The target is an LSM domain-containing protein from Companilactobacillus: MKITDLGGKYVSVKISNGEIFKGFVEFVETEADADDGVSSIDLKGTKQFPYNDVNLRDDEIVSFKIINKKDIQ

The starting binder is an antibody Fv: VH: EVQLVESGGGLVKPGGSLRLSCAASGFSLSNAGINWVRQAPGKGLEWVGRIRTKANDYPTDYAAPVKGRFTISRDDSKNTLYLQMNSLKSEDTAVYYCTTGRARGSPRYRLNYWGQGTLVTVSS VL: QSVLTQPPSVSGAPGQRVTISCTGSSSIMGSGNNVYWYQQLPGTAPKLIIYGNRRAASGVPDRFSASKSGPSASLAITGLQAEDEADYYCQSFGSDPNAGWVFGTGTKVTVL

In silico complex, binder last:
Amino acid sequence: MKITDLGGKYVSVKISNGEIFKGFVEFVETEADADDGVSSIDLKGTKQFPYNDVNLRDDEIVSFKIINKKDIQ
Amino acid sequence: EVQLVESGGGLVKPGGSLRLSCAASGFSLSNAGINWVRQAPGKGLEWVGRIRTKANDYPTDYAAPVKGRFTISRDDSKNTLYLQMNSLKSEDTAVYYCTTGRARGSPRYRLNYWGQGTLVTVSS
Amino acid sequence: QSVLTQPPSVSGAPGQRVTISCTGSSSIMGSGNNVYWYQQLPGTAPKLIIYGNRRAASGVPDRFSASKSGPSASLAITGLQAEDEADYYCQSFGSDPNAGWVFGTGTKVTVL
Repeated sequence: MKITDLGGKYVSVKISNGEIFKGFVEFVETEADADDGVSSIDLKGTKQFPYNDVNLRDDEIVSFKIINKKDIQ
Repeated sequence: EVQLVESGGGLVKPGGSLRLSCAASGFSLSNAGINWVRQAPGKGLEWVGRIRTKANDYPTDYAAPVKGRFTISRDDSKNTLYLQMNSLKSEDTAVYYCTTGRARGSPRYRLNYWGQGTLVTVSS
Repeated sequence: QSVLTQPPSVSGAPGQRVTISCTGSSSIMGSGNNVYWYQQLPGTAPKLIIYGNRRAASGVPDRFSASKSGPSASLAITGLQAEDEADYYCQSFGSDPNAGWVFGTGTKVTVL
């Protein structure tokens, strides 16, 4: 499973600095879309950025899993 | 504040050459993919080419009508990229823009920037 | 050669709704292809207003909305205002990661 498959799903994402983001994947930027050729996802509703989308790049993501909406808390 | 400023446009005869510049301020070009997009007078937008990032060893891609005639390069010490245009044709007459798609900004934002454009006229 | 087709022009009175279609082949308008929309006011550079098929860019009024269904995308402007008079372009990418930007043919929106 690639991060480009996560559109419209609730996810838990761990990045290289150990930080974990939980939220809803509102947008998937493909390798073709990205100016730098690196895919990414935009997450809505994270605890760290409750009012803004957070962009997470494929090259900084260590692991991810699909979760239920109730697990975001 | 982020700006992209194109320069180097002008009048050139068919078969001639011209080098355009895109100077960036407020962010480092080496960390961003940058595109050239052109617009002939009274016509639509047309993608010309792209240069990717330093981490990718700066690969370039070009639209078919310009491939082999145009070359994108950069000078990191000046935070500037260039569009070298050779064997110019009347069809190349256009305003040339440099632009990001969705450039990565701090803290985790994605931002779209365009320059003001520079006019290239290819005429006898 | 890939082409995104838009109507050349649409028009509406102030306060009305206009829509702009954008269609293309499955290689650039398939389920895995994102569509972007740009507004170009007279004499200015284009500005990204919609990304990811339906997401408004920062500062874009909520009267702008967009959608994609199959090989077709649409931009809608409700509550049409004089300042919305501009050229509008859809844009996508080819399926190949090394493919470039593909712009639509452009639509002039005229108010009144």

The site is an acidic stretch from target Glu29 to Asp36, flanked by strands bearing Phe27, Asp42 and Arg57. Numbering is sequential along each chain, and antibody residues are labelled heavy or light. All structures and effects here come from computational prediction, with nothing measured. Each variant is compared with the reference, the best design so far, initially the starting antibody.

## Variant 1: heavy 109, light 99

With proline in place of heavy Tyr109 and serine in place of light Ala99, the predicted grip on the target loosens. Tyr109 only grazes target Asn52, and neither new residue makes lasting contact. Heavy Arg104 loses its salt bridge to target Glu60 and heavy Arg108 loses contacts, so proline may distort their loop, CDR-H3.

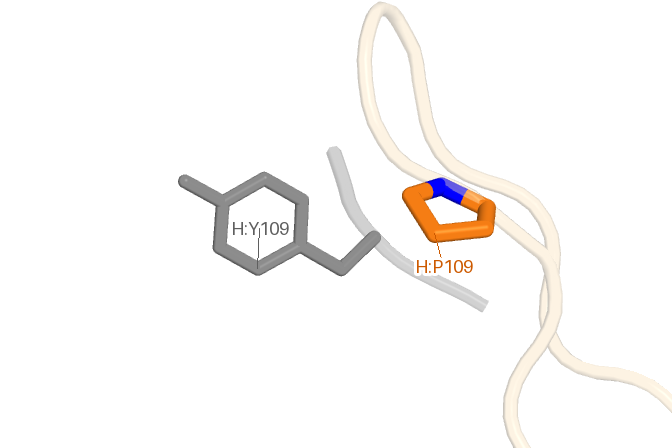
Proline at heavy 109, with the old binder overlaid on the new pose and no target residue near enough to draw (close-ups show old side chains gray, new orange, target blue). These views use one predicted model apiece and draw its polar contacts as dashes; the text follows the consensus of the predictions, so the two can differ.

## Variant 2: heavy 53, light 99

For binding, isoleucine in place of heavy Thr53 with serine in place of light Ala99 is predicted to be detrimental. Isoleucine still rests against target Asp36, and serine brushes target Ala32. Heavy Asn35 and Arg52 lose hydrogen bonds to target Asp35, which may explain the decline.

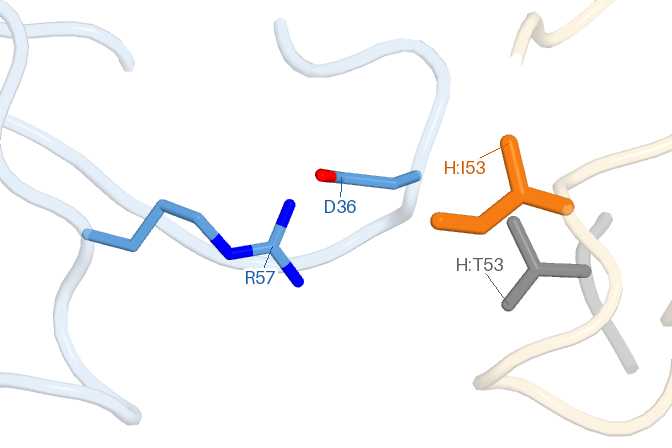
Isoleucine at heavy 53, with target Asp36 and Arg57.

## Variant 3: heavy 100, light 34 and 36

Leucine in place of heavy Thr100, tyrosine in place of light Asn34 and glutamate in place of light Tyr36 sharply reduce predicted binding. The variant cannot be placed reliably. Both original light residues hydrogen-bond to target Asp33, which glutamate would probably repel.

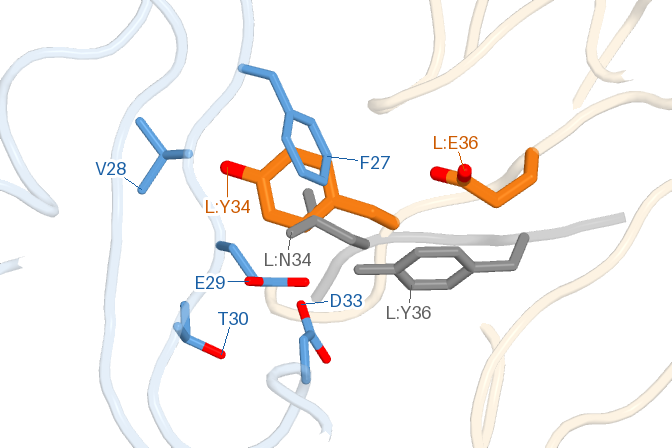
Tyrosine at light 34 and glutamate at light 36, with target Phe27, Val28 and Asp33.

## Variant 4: heavy 53 and 104

With isoleucine in place of heavy Thr53 and lysine in place of heavy Arg104, binding is likely to be poorer. Isoleucine keeps the contact with target Asp36. Lysine stays near the like-charged target Arg57, but lacks arginine's compensating salt bridge to Glu60.

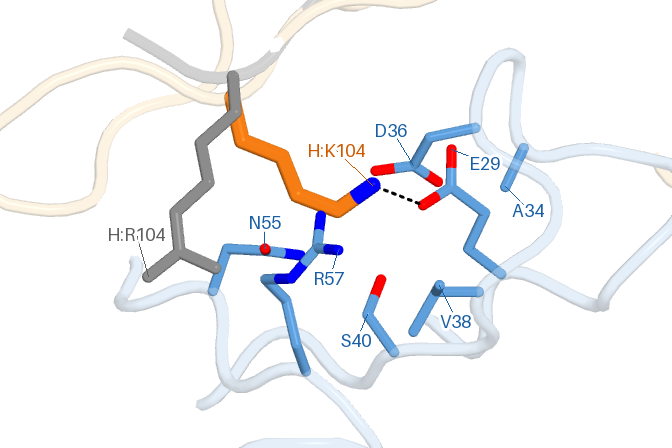
Lysine at heavy 104, with target Glu29, Asp36 and Arg57.

## Variant 5: heavy 104 and 107

The modelled grip loosens with lysine in place of heavy Arg104 and valine in place of heavy Pro107. Lysine only skims the target, and proline's contact with target Phe49 disappears. Heavy Arg108 loses its bonds to target Asn55 and Glu60, suggesting that proline's rigid ring helps position it.

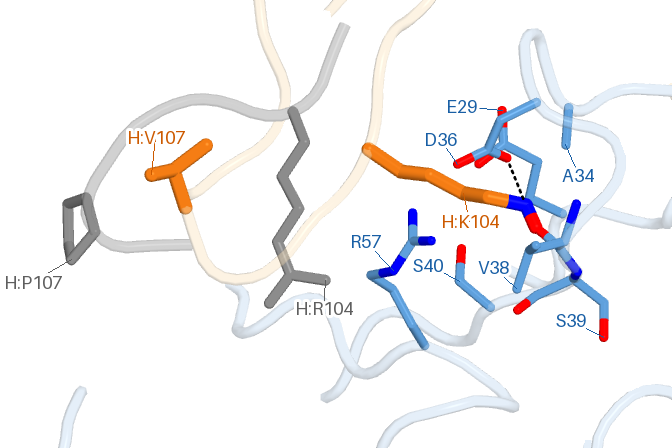
Lysine at heavy 104 and valine at heavy 107, with target Glu29, Asp36 and Arg57.

## Variant 6: light 55, 93 and 94

Glutamate in place of light Arg55, leucine in place of light Phe93 and glutamate in place of light Gly94 are together predicted to be detrimental. At position 55, a salt bridge to target Glu26 gives way to likely repulsion from Glu26, Asp42 and Asp53. The smaller leucine keeps contact with target Asp33 but loses Ala32.

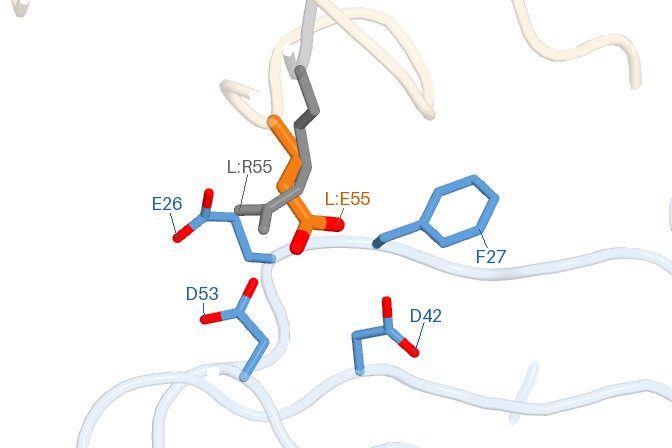
Glutamate at light 55, with target Glu26, Phe27, Asp42 and Asp53.

## Variant 7: heavy 52, light 34 and 96

Phenylalanine in place of heavy Arg52, serine in place of light Asn34 and glutamate in place of light Asp96 greatly reduce computed binding. No dependable pose emerges. Phenylalanine cannot supply arginine's hydrogen bonds to the backbone of target Ala34 and Asp35, and serine may be too short to bridge target Val28 and Asp33 as asparagine does.

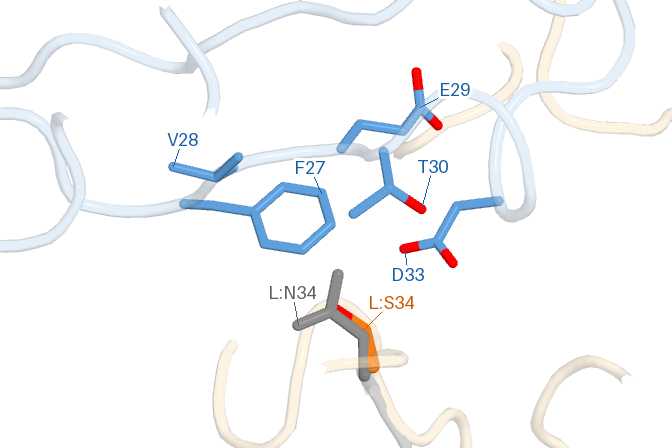
Serine at light 34, overlaid on the earlier pose, with target Phe27, Val28 and Asp33.

## Variant 8: heavy 50, light 55

With threonine in place of heavy Arg50 and tyrosine in place of light Arg55, binding is likely to be much poorer. The pose is uncertain. Arg55 pairs with target Glu26, whereas Arg50 only grazes Asp35, but removing two positive charges plausibly weakens attraction to this acidic surface.

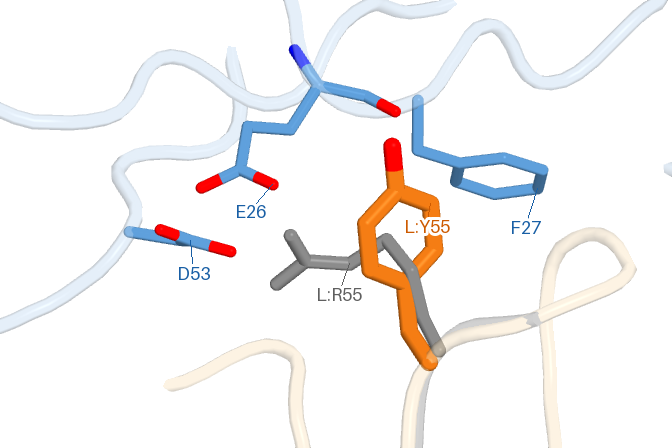
Tyrosine at light 55, overlaid on the earlier pose, with target Glu26, Phe27 and Asp53.

## Variant 9: heavy 53 and 104, light 93

The predicted grip loosens greatly with valine in place of heavy Thr53, alanine in place of heavy Arg104 and tryptophan in place of light Phe93. With the placement in doubt, the cause is unclear. Alanine cannot form a salt bridge, and tryptophan may crowd target Ala32 and Asp33.

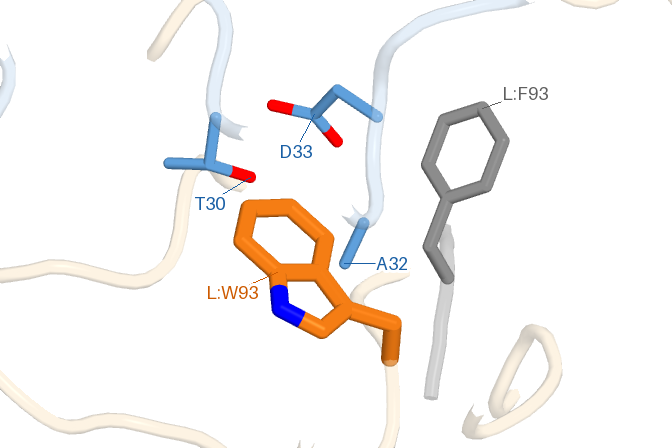
Tryptophan at light 93, with target Thr30, Ala32 and Asp33.

## Variant 10: heavy 102, 104 and 106

Leucine in place of heavy Arg102, lysine in place of heavy Arg104 and tyrosine in place of heavy Ser106 are together predicted to be beneficial. Leucine gives up a salt bridge to target Asp42 but still lies against Phe27, whose ring suits a nonpolar partner. Lysine and tyrosine make no lasting contact, while heavy Asn56 now meets target Asp36.

These contacts do not readily explain the gain, and the same lysine appears in two poorer variants. All three mutations enter the reference.

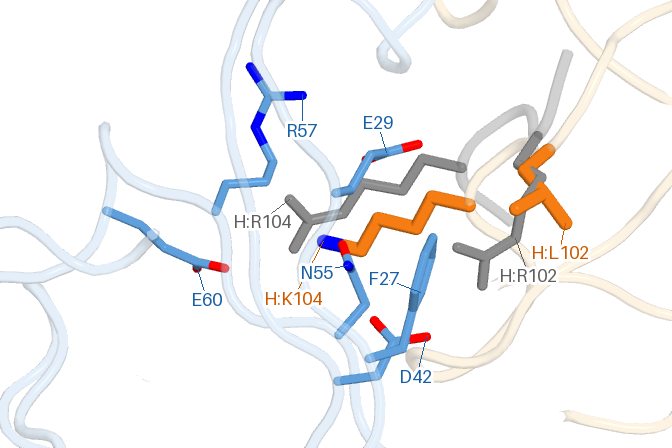
Leucine at heavy 102 and lysine at heavy 104, with target Phe27, Asp42, Arg57 and Glu60.

## Variant 11: light 36, 51 and 93

Phenylalanine in place of light Tyr36, tryptophan in place of light Tyr51 and valine in place of light Phe93 steeply reduce predicted binding. The complex has no trustworthy arrangement. Phenylalanine lacks the hydroxyl that bonds to target Asp33, and the other mutations may spoil the fit against target Phe27 and Ala32.

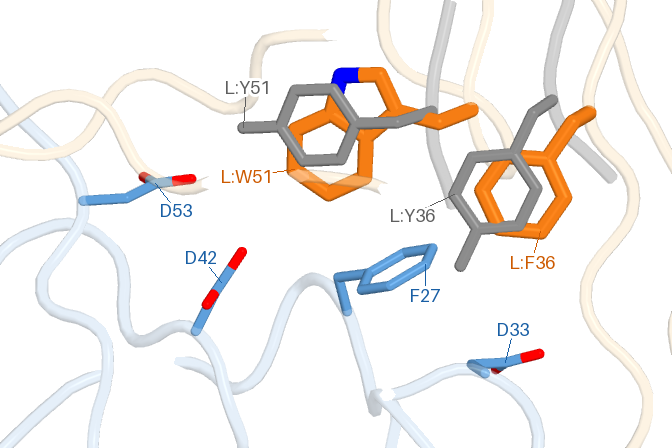
Phenylalanine at light 36 and tryptophan at light 51, with target Phe27 and Asp33.

## Variant 12: heavy 50, light 34

With isoleucine in place of heavy Arg50 and serine in place of light Asn34, binding is expected to be far poorer. The pose is unresolved. Asparagine's hydrogen bonds to target Val28 and Asp33 may be missed, as may arginine's charge, though every variant at either position carries other mutations.

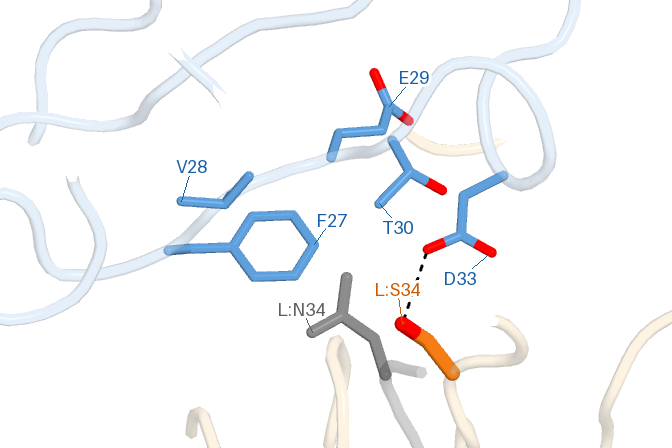
Serine at light 34, with target Phe27, Val28 and Asp33.

## Variant 13: heavy 32, light 97

The modelled grip tightens with valine in place of heavy Ala32 and leucine in place of light Pro97. Valine brushes target Asp35, where alanine has no lasting contact. Leucine settles against target Glu31, which proline only grazes, perhaps because it reaches further along glutamate's nonpolar stem. Both mutations join the reference.

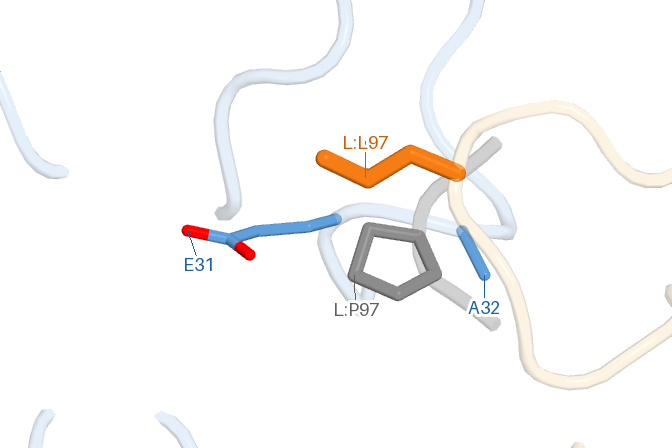
Leucine at light 97, with target Glu31 and Ala32.

## Variant 14: heavy 53, light 99

On this reference, isoleucine in place of heavy Thr53 with serine in place of light Ala99 is predicted to be about neutral. Isoleucine keeps the contact with target Asp36, and serine makes no steady contact. The same pair is detrimental in variant 2, so its effect seems to depend on the background. Neither mutation is kept.

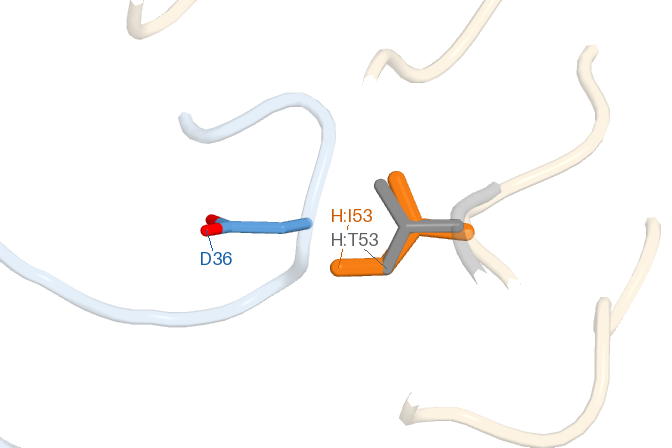
Isoleucine at heavy 53, with target Asp36.

## Variant 15: heavy 107, light 29

Valine in place of heavy Pro107 and isoleucine in place of light Met29 strongly reduce computed binding. Neither position makes much contact before or after, so the effect is probably indirect. Although some contacts form elsewhere, heavy Lys104 leaves target Asp36, light Tyr36 leaves Phe27 and light Leu97 leaves Glu31.

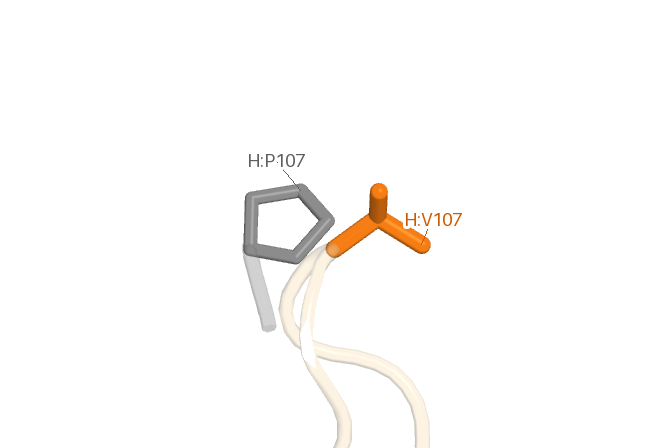
Valine at heavy 107, with no target residue near enough to draw.

## Variant 16: heavy 53 and 107

With isoleucine in place of heavy Thr53 and valine in place of heavy Pro107, binding is likely to be much poorer. Isoleucine still meets target Asp36, but heavy Arg108 loses contact with target Leu56 and light Leu97 with Glu31. Valine 107 recurs in three poorer variants, supporting a structural role for proline.

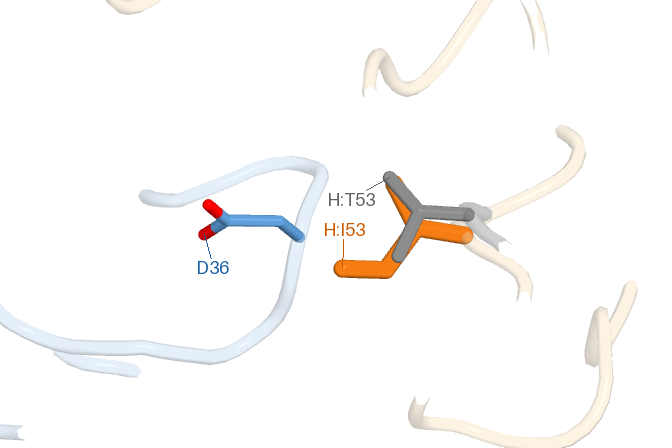
Isoleucine at heavy 53, with target Asp36.

## The resulting design and its site

The best design is variant 13, carrying heavy Val32, Leu102, Lys104 and Tyr106 and light Leu97. Its modelled interface is confident, and its predicted binding is far better than the starting antibody's.

Its sequence is: VH: EVQLVESGGGLVKPGGSLRLSCAASGFSLSNVGINWVRQAPGKGLEWVGRIRTKANDYPTDYAAPVKGRFTISRDDSKNTLYLQMNSLKSEDTAVYYCTTGLAKGYPRYRLNYWGQGTLVTVSS VL: QSVLTQPPSVSGAPGQRVTISCTGSSSIMGSGNNVYWYQQLPGTAPKLIIYGNRRAASGVPDRFSASKSGPSASLAITGLQAEDEADYYCQSFGSDLNAGWVFGTGTKVTVL

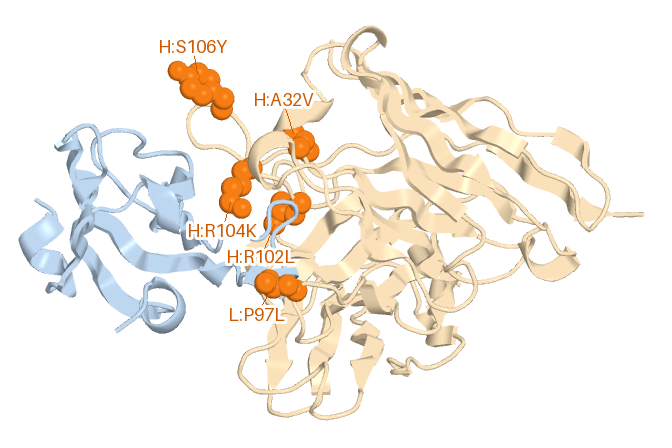
The final complex, with the target pale blue, the binder pale orange and the mutated side chains as orange spheres.

The predictions favor positive side chains facing the target's carboxylates. In the final model, heavy Lys104 pairs with Glu29 and Asp36, heavy Arg108 with Glu60, and heavy Arg110 with Glu29 and Asp42. Light Arg54 pairs with Glu26, and light Arg55 with Asp53.

They also favor well-placed hydrogen-bond donors: light Asn34 and Tyr36 for target Asp33, and heavy Arg52 for the backbone of Ala34 and Asp35. Nonpolar and aromatic groups complete the fit, with heavy Leu102 and light Tyr36 and Tyr51 against Phe27, light Phe93 against Ala32 and Asp33, and light Leu97 against Glu31.

The predictions disfavor acidic residues at light 36 or 55, resizing light Phe93, and replacing light Asn34, heavy Arg50 or heavy Pro107. Since no mutation is tested alone, each of these preferences remains an inference.